# Mutating a minibinder against an archaeal DNA repair methyltransferase

The surface this binder covers combines a run of beta strand, hydrophobic side chains on either side of it, and a neighbouring helix, with charged residues around the rim. It belongs to an archaeal constitutive methylated-DNA--protein-cysteine methyltransferase. The 81-residue binder sets three helices against this surface and pairs a strand with the target's backbone.

Target sequence: MVSFRCFEENKNTVLDQVRFFVNETDALNYILREKLEIFEDNSLTDCKEILALKELILNYLSGKNFNLFDSIKALNINLAEEEKFTTEFSRNVIKSLINLDRGEKTTYSEIGAKIGSKAYRAIGNVLRKNPLPLIIPCHRVLKKSGDIGGFMGESDKSWQVNLKKNLLKIEESN

Starting binder: MEGLSPRVRERIRRIKEAMARASGSTNFEPLEEFMEEFGSEEAADYAERAMARLRRLAREWREALGVSVLVLSFRRRPLPQ

A model of the two together, with the target as the first chain:
Amino acid sequence: MVSFRCFEENKNTVLDQVRFFVNETDALNYILREKLEIFEDNSLTDCKEILALKELILNYLSGKNFNLFDSIKALNINLAEEEKFTTEFSRNVIKSLINLDRGEKTTYSEIGAKIGSKAYRAIGNVLRKNPLPLIIPCHRVLKKSGDIGGFMGESDKSWQVNLKKNLLKIEESN
Amino acid sequence: MEGLSPRVRERIRRIKEAMARASGSTNFEPLEEFMEEFGSEEAADYAERAMARLRRLAREWREALGVSVLVLSFRRRPLPQ
Repeated sequence: MVSFRCFEENKNTVLDQVRFFVNETDALNYILREKLEIFEDNSLTDCKEILALKELILNYLSGKNFNLFDSIKALNINLAEEEKFTTEFSRNVIKSLINLDRGEKTTYSEIGAKIGSKAYRAIGNVLRKNPLPLIIPCHRVLKKSGDIGGFMGESDKSWQVNLKKNLLKIEESN
Repeated sequence: MEGLSPRVRERIRRIKEAMARASGSTNFEPLEEFMEEFGSEEAADYAERAMARLRRLAREWREALGVSVLVLSFRRRPLPQ
């Protein structure tokens, strides 16, 4: 489901957030609170970049083997990374993630080593606050032990952790 | 809610019933605030269409990911303020 207005000439369209919902009621509540406009698929003819984005995500989640972040960056859609990741620390964390290929995994300590930091709790905070999960692949970060760890602010038997497991499974197929 | 037509109030009741069926717990406050602010047949129609679309989409994802809905939200980048 997508909500927006498209101004192709100005490139003003920013992908703001990717949000997952376990049920329709939570999604409706989000849509109503944020006052999102629902953009019907049959009205997307003038917004071909958004149709392409939707198709990339659907193909990726069906198990097709490609680099999702790179493919989305090739579209004419603004991810506004500098607005979303305002510190050099957070940008370095994100950079280490987007350099992972599909099927690769990392750990908090490996990220720390790459960016020259032992602030593993701060790395975790950057991952929890990621407004573009899936696209910026914070689900690929595991604990040093190999344990799945948390996802989107939850760390135990939660639907968020189940989603993380399922995304990793999809990326292991092919 | 008292300022809404009987038809609009009945549509809200049906939306609440669909929301309750779709989850194990329900929070109607966002719907009620939305209808208090916008209070028209158009607002009720919007909420009904949104819920109907969400219910159609939810079946496609549940088995693969354990979630029902993926929302991509976009905004215009305004002129600097």

All structures and binding effects here are computed, and experiments might show something different.

## R62P

Binder Arg62, in the loop between the third helix and the strand, forms a salt bridge with target Glu24. The R62P mutant is predicted to bind better than the starting design. Pro62 only grazes target Leu61, but binder Ala64 gains a backbone hydrogen bond to target Asn166, and binder Val71 reaches target Tyr30. Proline restricts the backbone, and a better-positioned loop may outweigh the lost salt bridge. R62P is carried forward.

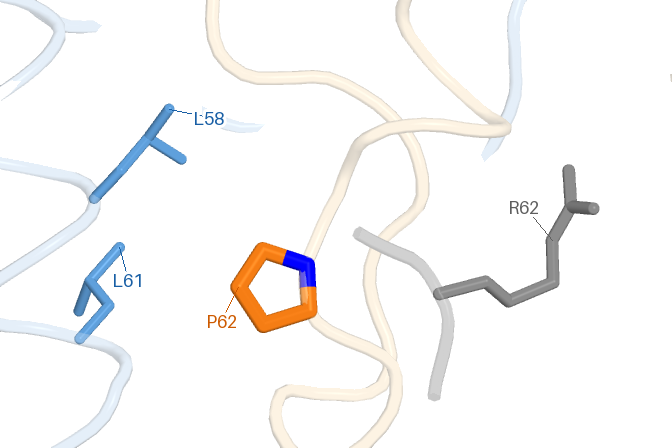
R62P near target Leu58 and Leu61, with the old binder laid onto the new pose, the old side chain gray, the new one orange and target residues blue. Only one of the repeated predictions is pictured each time, with dashes for its possible hydrogen bonds; the description keeps to bonds found in a majority of the models.

## Y46F

Tyr46, in the binder's third helix, touches target Leu32 and Glu37 and hydrogen-bonds to the backbone of target Leu36. Compared with the best design so far, the predicted outcome of Y46F is a wash. Phe46 lacks the bonding hydroxyl but lies against target Ile31, Leu32 and Leu36, which may compensate. Tyrosine stays.

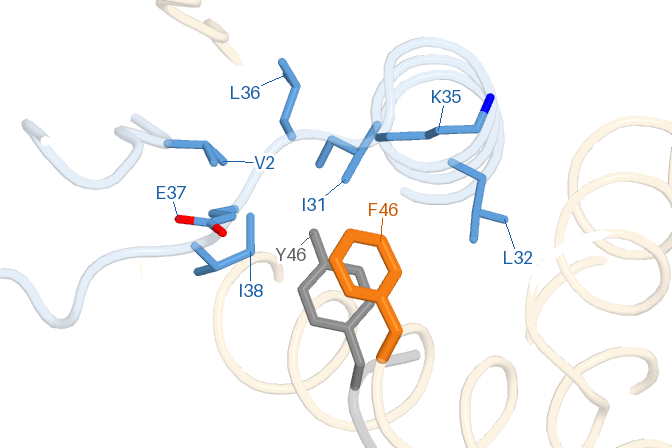
Y46F among target Ile31, Leu32, Leu36 and Glu37.

## L70Y and P78A

Binder Leu70, in the strand, rests against target Phe20, while Pro78 in the binder's tail has no lasting contact. With L70Y and P78A, the modelled hold is neither firmer nor looser than that of the best design so far. The binder shifts, and Tyr70 touches target Met1 and pairs with the backbone of target Val2. New contacts seem to offset those lost in the preceding loop. Neither mutation is kept.

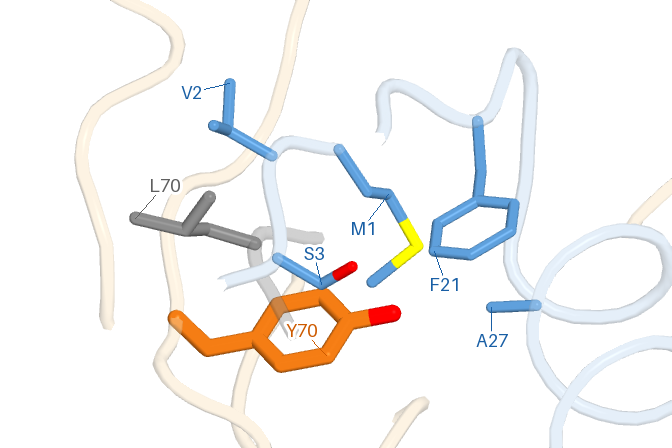
L70Y near target Met1, Val2 and Phe21, with the old binder laid onto the new pose.

## R76A

Arg76 ends the binder's strand, touching target Phe7 and Glu9. R76A is expected to leave the binder about as able to bind as the best design so far. Alanine still reaches target Phe7, suggesting that the long, charged side chain adds little. The mutation is set aside.

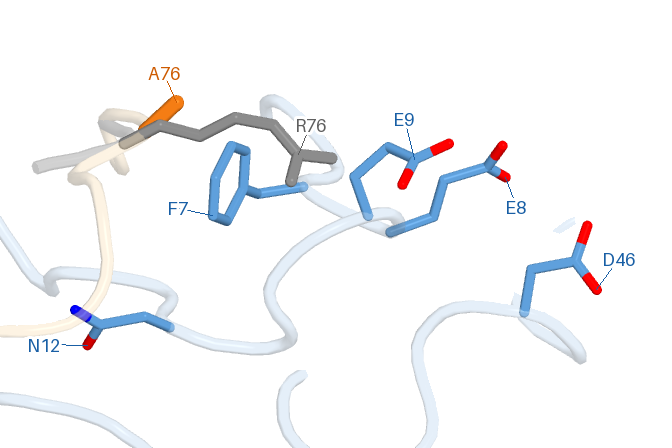
R76A beside target Phe7, Glu9 and Asn12.

## E37M

Glu37, in the binder's second helix, forms a salt bridge with target Lys35. Relative to the best design so far, E37M brings no clear predicted gain or loss. Methionine lies along the same lysine, and binder Phe34 joins it, so nonpolar contact may substitute for the charge pair. Glutamate stays.

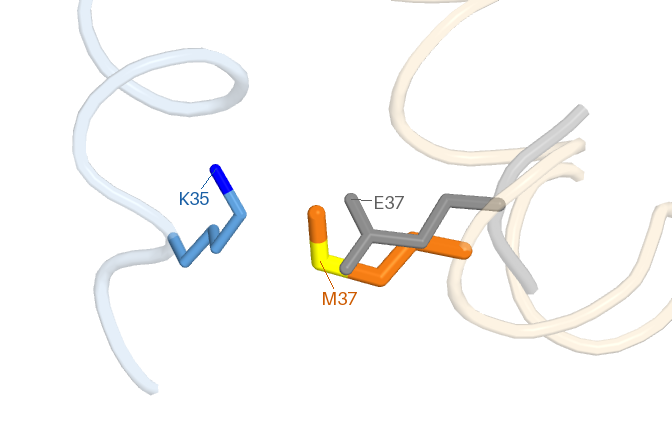
E37M beside target Lys35.

## M19T

Met19, in the binder's first helix, touches target Thr25 and Leu28 and makes a backbone hydrogen bond to that threonine. Judged against the best design so far, the M19T mutant's predicted hold is far looser. Thr19 still touches target Thr25 but loses the hydrogen bond and the leucine contact, and the salt bridge from binder Glu37 to target Lys35 disappears. Threonine is probably too short to fill this space, and its branched side chain suits helices poorly. Methionine stays.

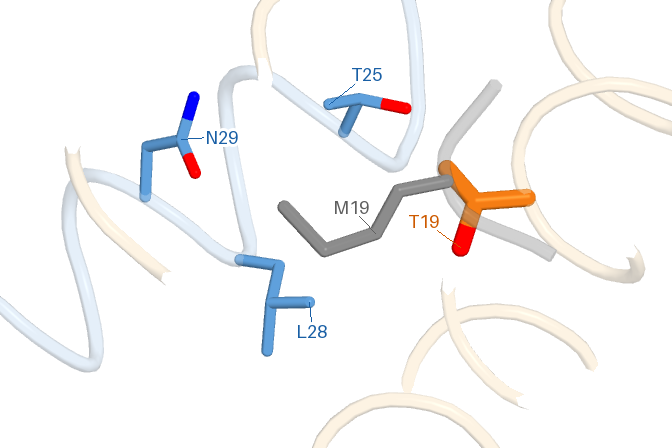
M19T facing target Thr25, Leu28 and Asn29.

## L65F and V71L

Leu65, in the binder's loop, contacts target Leu61, Leu163, Asn166 and Ile170. Val71, in its strand, pairs with target Arg19 and touches target Phe21 and Tyr30. The mutant with L65F and V71L is predicted to bind about as well as the best design so far. Phe65 keeps only target Asn166 and Ile170, while Leu71 moves to target Phe4, Phe39 and Lys54. The exchange of partners appears roughly even, and neither mutation is kept.

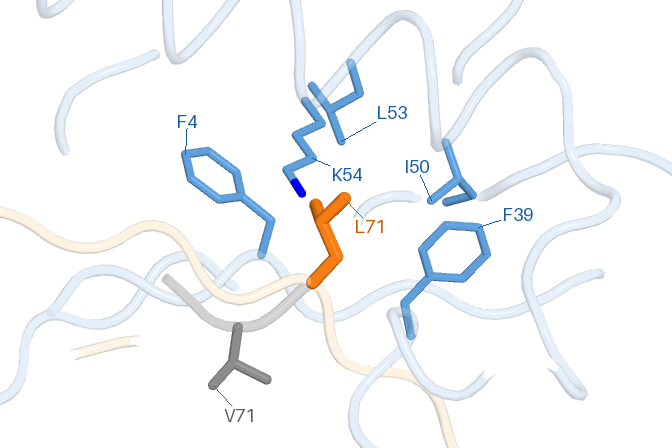
V71L near target Phe4, Phe39 and Lys54, with the old binder laid onto the new pose.

## T26Q

Thr26, in the loop after the binder's first helix, touches target Thr25. The computed outcome of T26Q is a draw with the best design so far. Glutamine makes no persistent contact, which suggests that the original one matters little. Threonine stays.

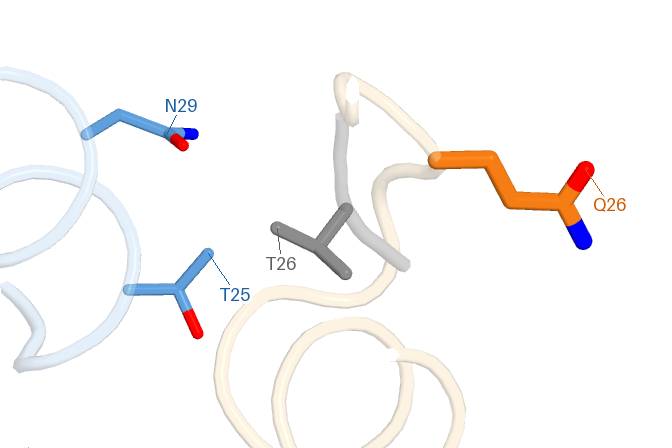
T26Q near target Thr25 and Asn29.

## R53A and A58L

In the binder's third helix, Arg53 touches target Ile38 and forms a salt bridge with target Asp41, though it also lies near the like-charged target Lys54. Binder Ala58 touches target Glu24. R53A and A58L together give a looser predicted hold than the best design so far. Ala53 loses the bridge and only brushes the isoleucine. Leu58 still meets the glutamate, but binder Met51 loses target Glu24 and Leu28. Either the missing charge pair or the added bulk could be responsible, and both mutations are dropped.

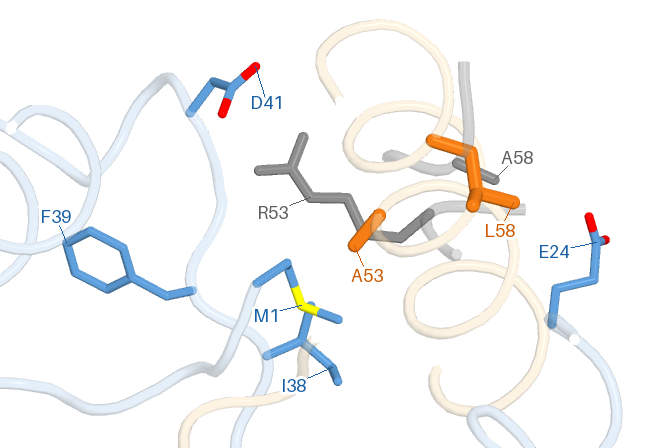
R53A and A58L with target Glu24, Ile38 and Asp41.

## F38Y and R76Y

Phe38, in the binder's second helix, leans on target Lys35, and binder Arg76 touches target Phe7 and Glu9. F38Y with R76Y is expected to leave the binder less able to bind than the best design so far. Tyr38 adds a hydrogen bond to the lysine, and Tyr76 touches target Phe7 and Asn12. These contacts do not explain the loss. Neither mutation is kept.

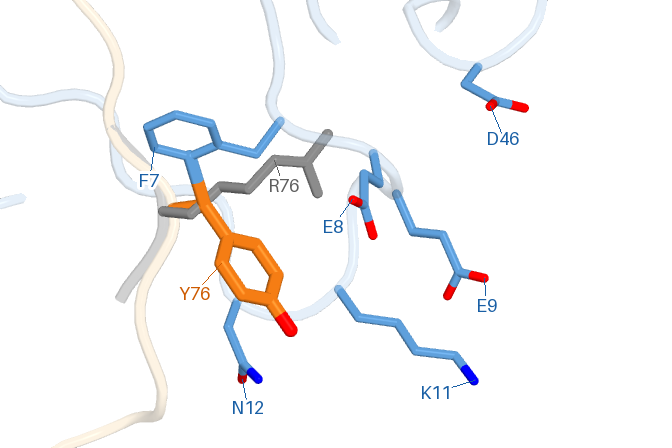
R76Y beside target Phe7, Glu9 and Asn12.

## A22E and V69T

Ala22, in the binder's first helix, skims target Asn23, Glu24 and Thr25. Binder Val69, in the strand, pairs with target Phe21 and touches target Glu24 and Ala27. Against the best design so far, the predicted outcome of A22E with V69T is a gain.

Glu22 hydrogen-bonds to the backbone of target Glu24 and Thr25 and to that threonine's side chain. These residues begin a helix, where exposed amide groups welcome a negative charge, so the glutamate probably acts as a cap. Thr69 keeps its backbone pairing and now rests against target Phe21. Neither mutation is tested alone, so the gain belongs to the pair, and both are carried forward.

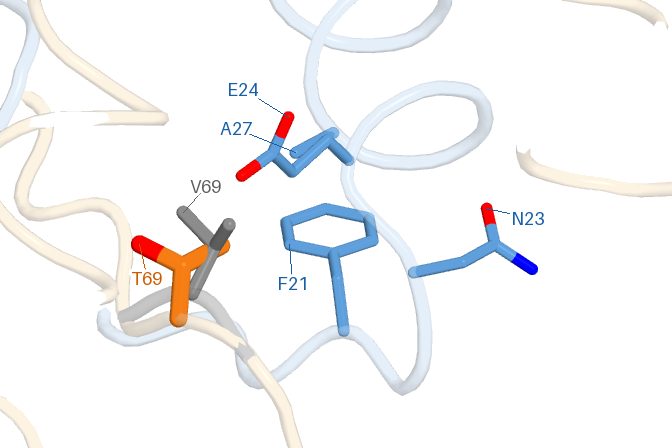
V69T with target Phe21, Asn23, Glu24 and Ala27.

## S73N and R75V

In the binder's strand, Ser73 pairs with the backbone of target Asp16 and Gln17. Binder Arg75 pairs with target Val14 and forms salt bridges with target Asp16 and Glu83. With S73N and R75V, the modelled hold is looser than that of the best design so far. The binder shifts, pairing Asn73 with target Phe4 and Val75 with target Cys6. Losing the original pairing, these salt bridges and the helix cap from binder Glu22 probably costs more than the new arrangement returns. Both mutations are dropped.

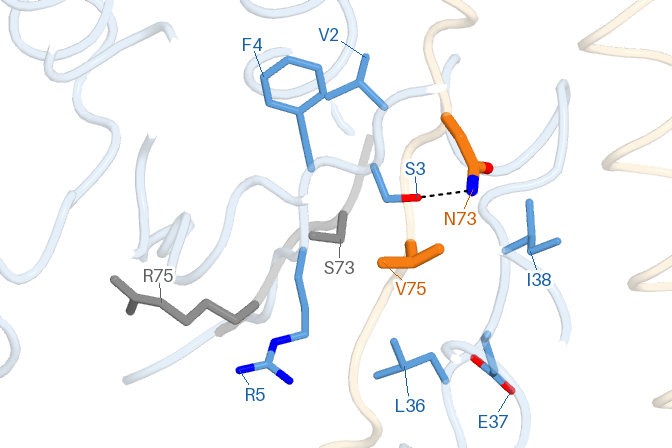
S73N and R75V near target Ser3, Phe4 and Leu36, with the old binder laid onto the new pose.

## L57A

Leu57, in the binder's third helix, makes only glancing contact with target Met1. The L57A mutant is predicted to bind better than the best design so far. Ala57 settles against that methionine and binder Val67 gains target Phe20, although binder Glu60 loses a salt bridge with target Lys54. The smaller side chain may let the surfaces fit more closely. L57A is carried forward.

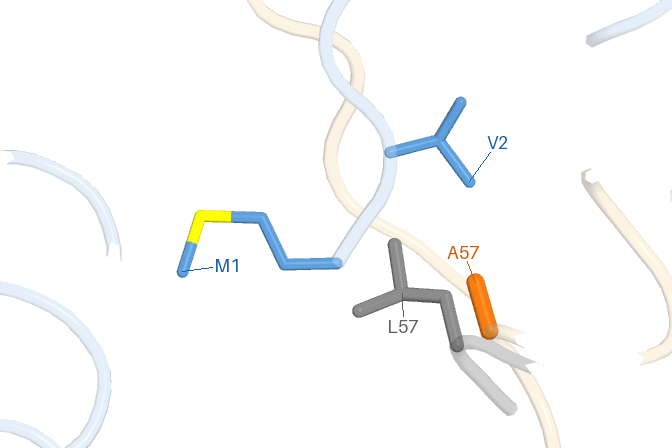
L57A beside target Met1 and Val2.

## R76A in the L57A background

Binder Arg76 now touches only target Phe7. Compared with the best design so far, the predicted result of R76A is again a wash. Alanine merely brushes target Asn12 and the other contacts hold, further suggesting that this arginine is dispensable. The mutation is not kept.

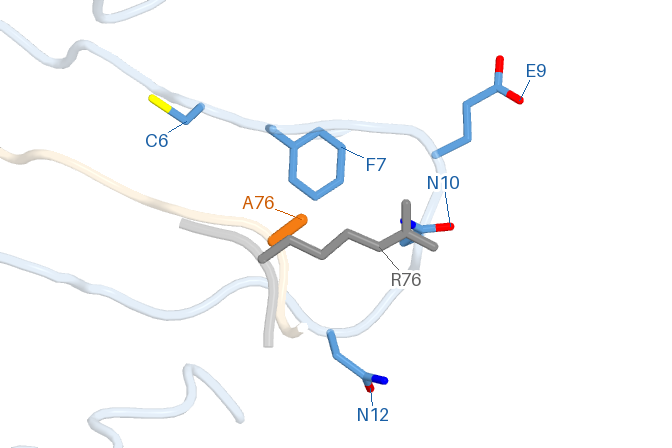
R76A near target Phe7 and Asn12.

## R7E

Arg7, in the binder's first helix, has no stable contact with the target. The R7E mutant's computed hold is about as firm as that of the best design so far. Glutamate also stays clear of the target, probably too far away for the reversed charge to matter. Arginine stays.

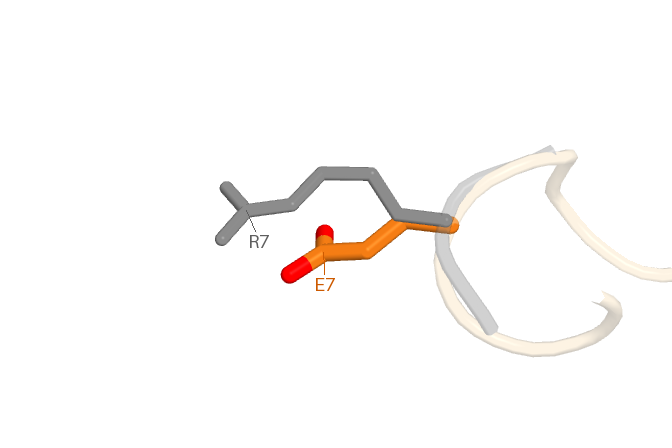
R7E, with no target residue close enough to be drawn.

## S73Q and F74N

Binder Ser73 pairs with target Asp16 and Gln17, while its neighbour Phe74 sits in a largely hydrophobic patch that includes target Phe4, Leu15, Ile50 and Leu53. S73Q with F74N is predicted to weaken binding relative to the best design so far. The binder moves, pairing Gln73 with target Glu37 and Asn74 with target Cys6. Polar asparagine is probably a poor replacement for the aromatic ring, though the larger residue at position 73 may also contribute. Both mutations are dropped.

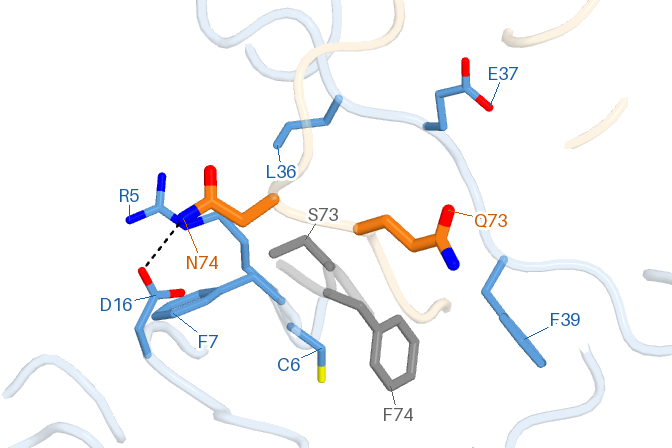
F74N and S73Q near target Cys6, Leu36 and Glu37, with the old binder laid onto the new pose.

## The design with R62P, A22E, V69T and L57A

The best design overall carries these four mutations and is predicted to bind far better than the start.

Final binder: MEGLSPRVRERIRRIKEAMARESGSTNFEPLEEFMEEFGSEEAADYAERAMARLRRAAREWPEALGVSTLVLSFRRRPLPQ

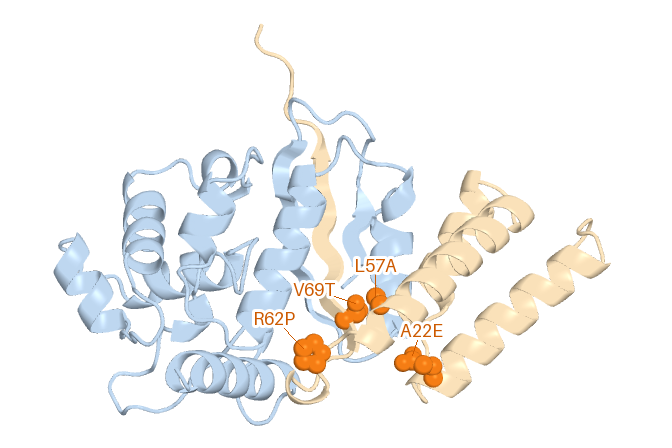
The whole final complex, with the target pale blue, the binder pale orange and side chains that differ from the start as orange spheres.

The predictions favor a binder whose strand pairs with the target backbone between Val14 and Phe21. Along that strand, binder Leu70, Val71, Leu72 and Phe74 supply hydrophobic contact, Ser73 is small, and Arg75 meets target Asp16 and Glu83. In the preceding loop, proline is favored over arginine at position 62, while binder Trp61, Leu65 and Val67 cover nonpolar surface.

Against the target helix, the favored design places large, mostly nonpolar side chains at binder positions 19, 34, 46 and 54, with tyrosine or phenylalanine serving at 46. It caps that helix with binder Glu22, favored in combination with Thr69. Its third helix keeps Arg53 opposite target Asp41 and a small residue at position 57.

The clearest change to avoid is shortening binder Met19 to threonine. The paired mutations at binder positions 53 and 58, 38 and 76, 73 and 75, and 73 and 74 also weaken predicted binding, although their individual effects remain unresolved. Binder positions 7, 26, 37 and 76 each tolerate the single substitution tried there.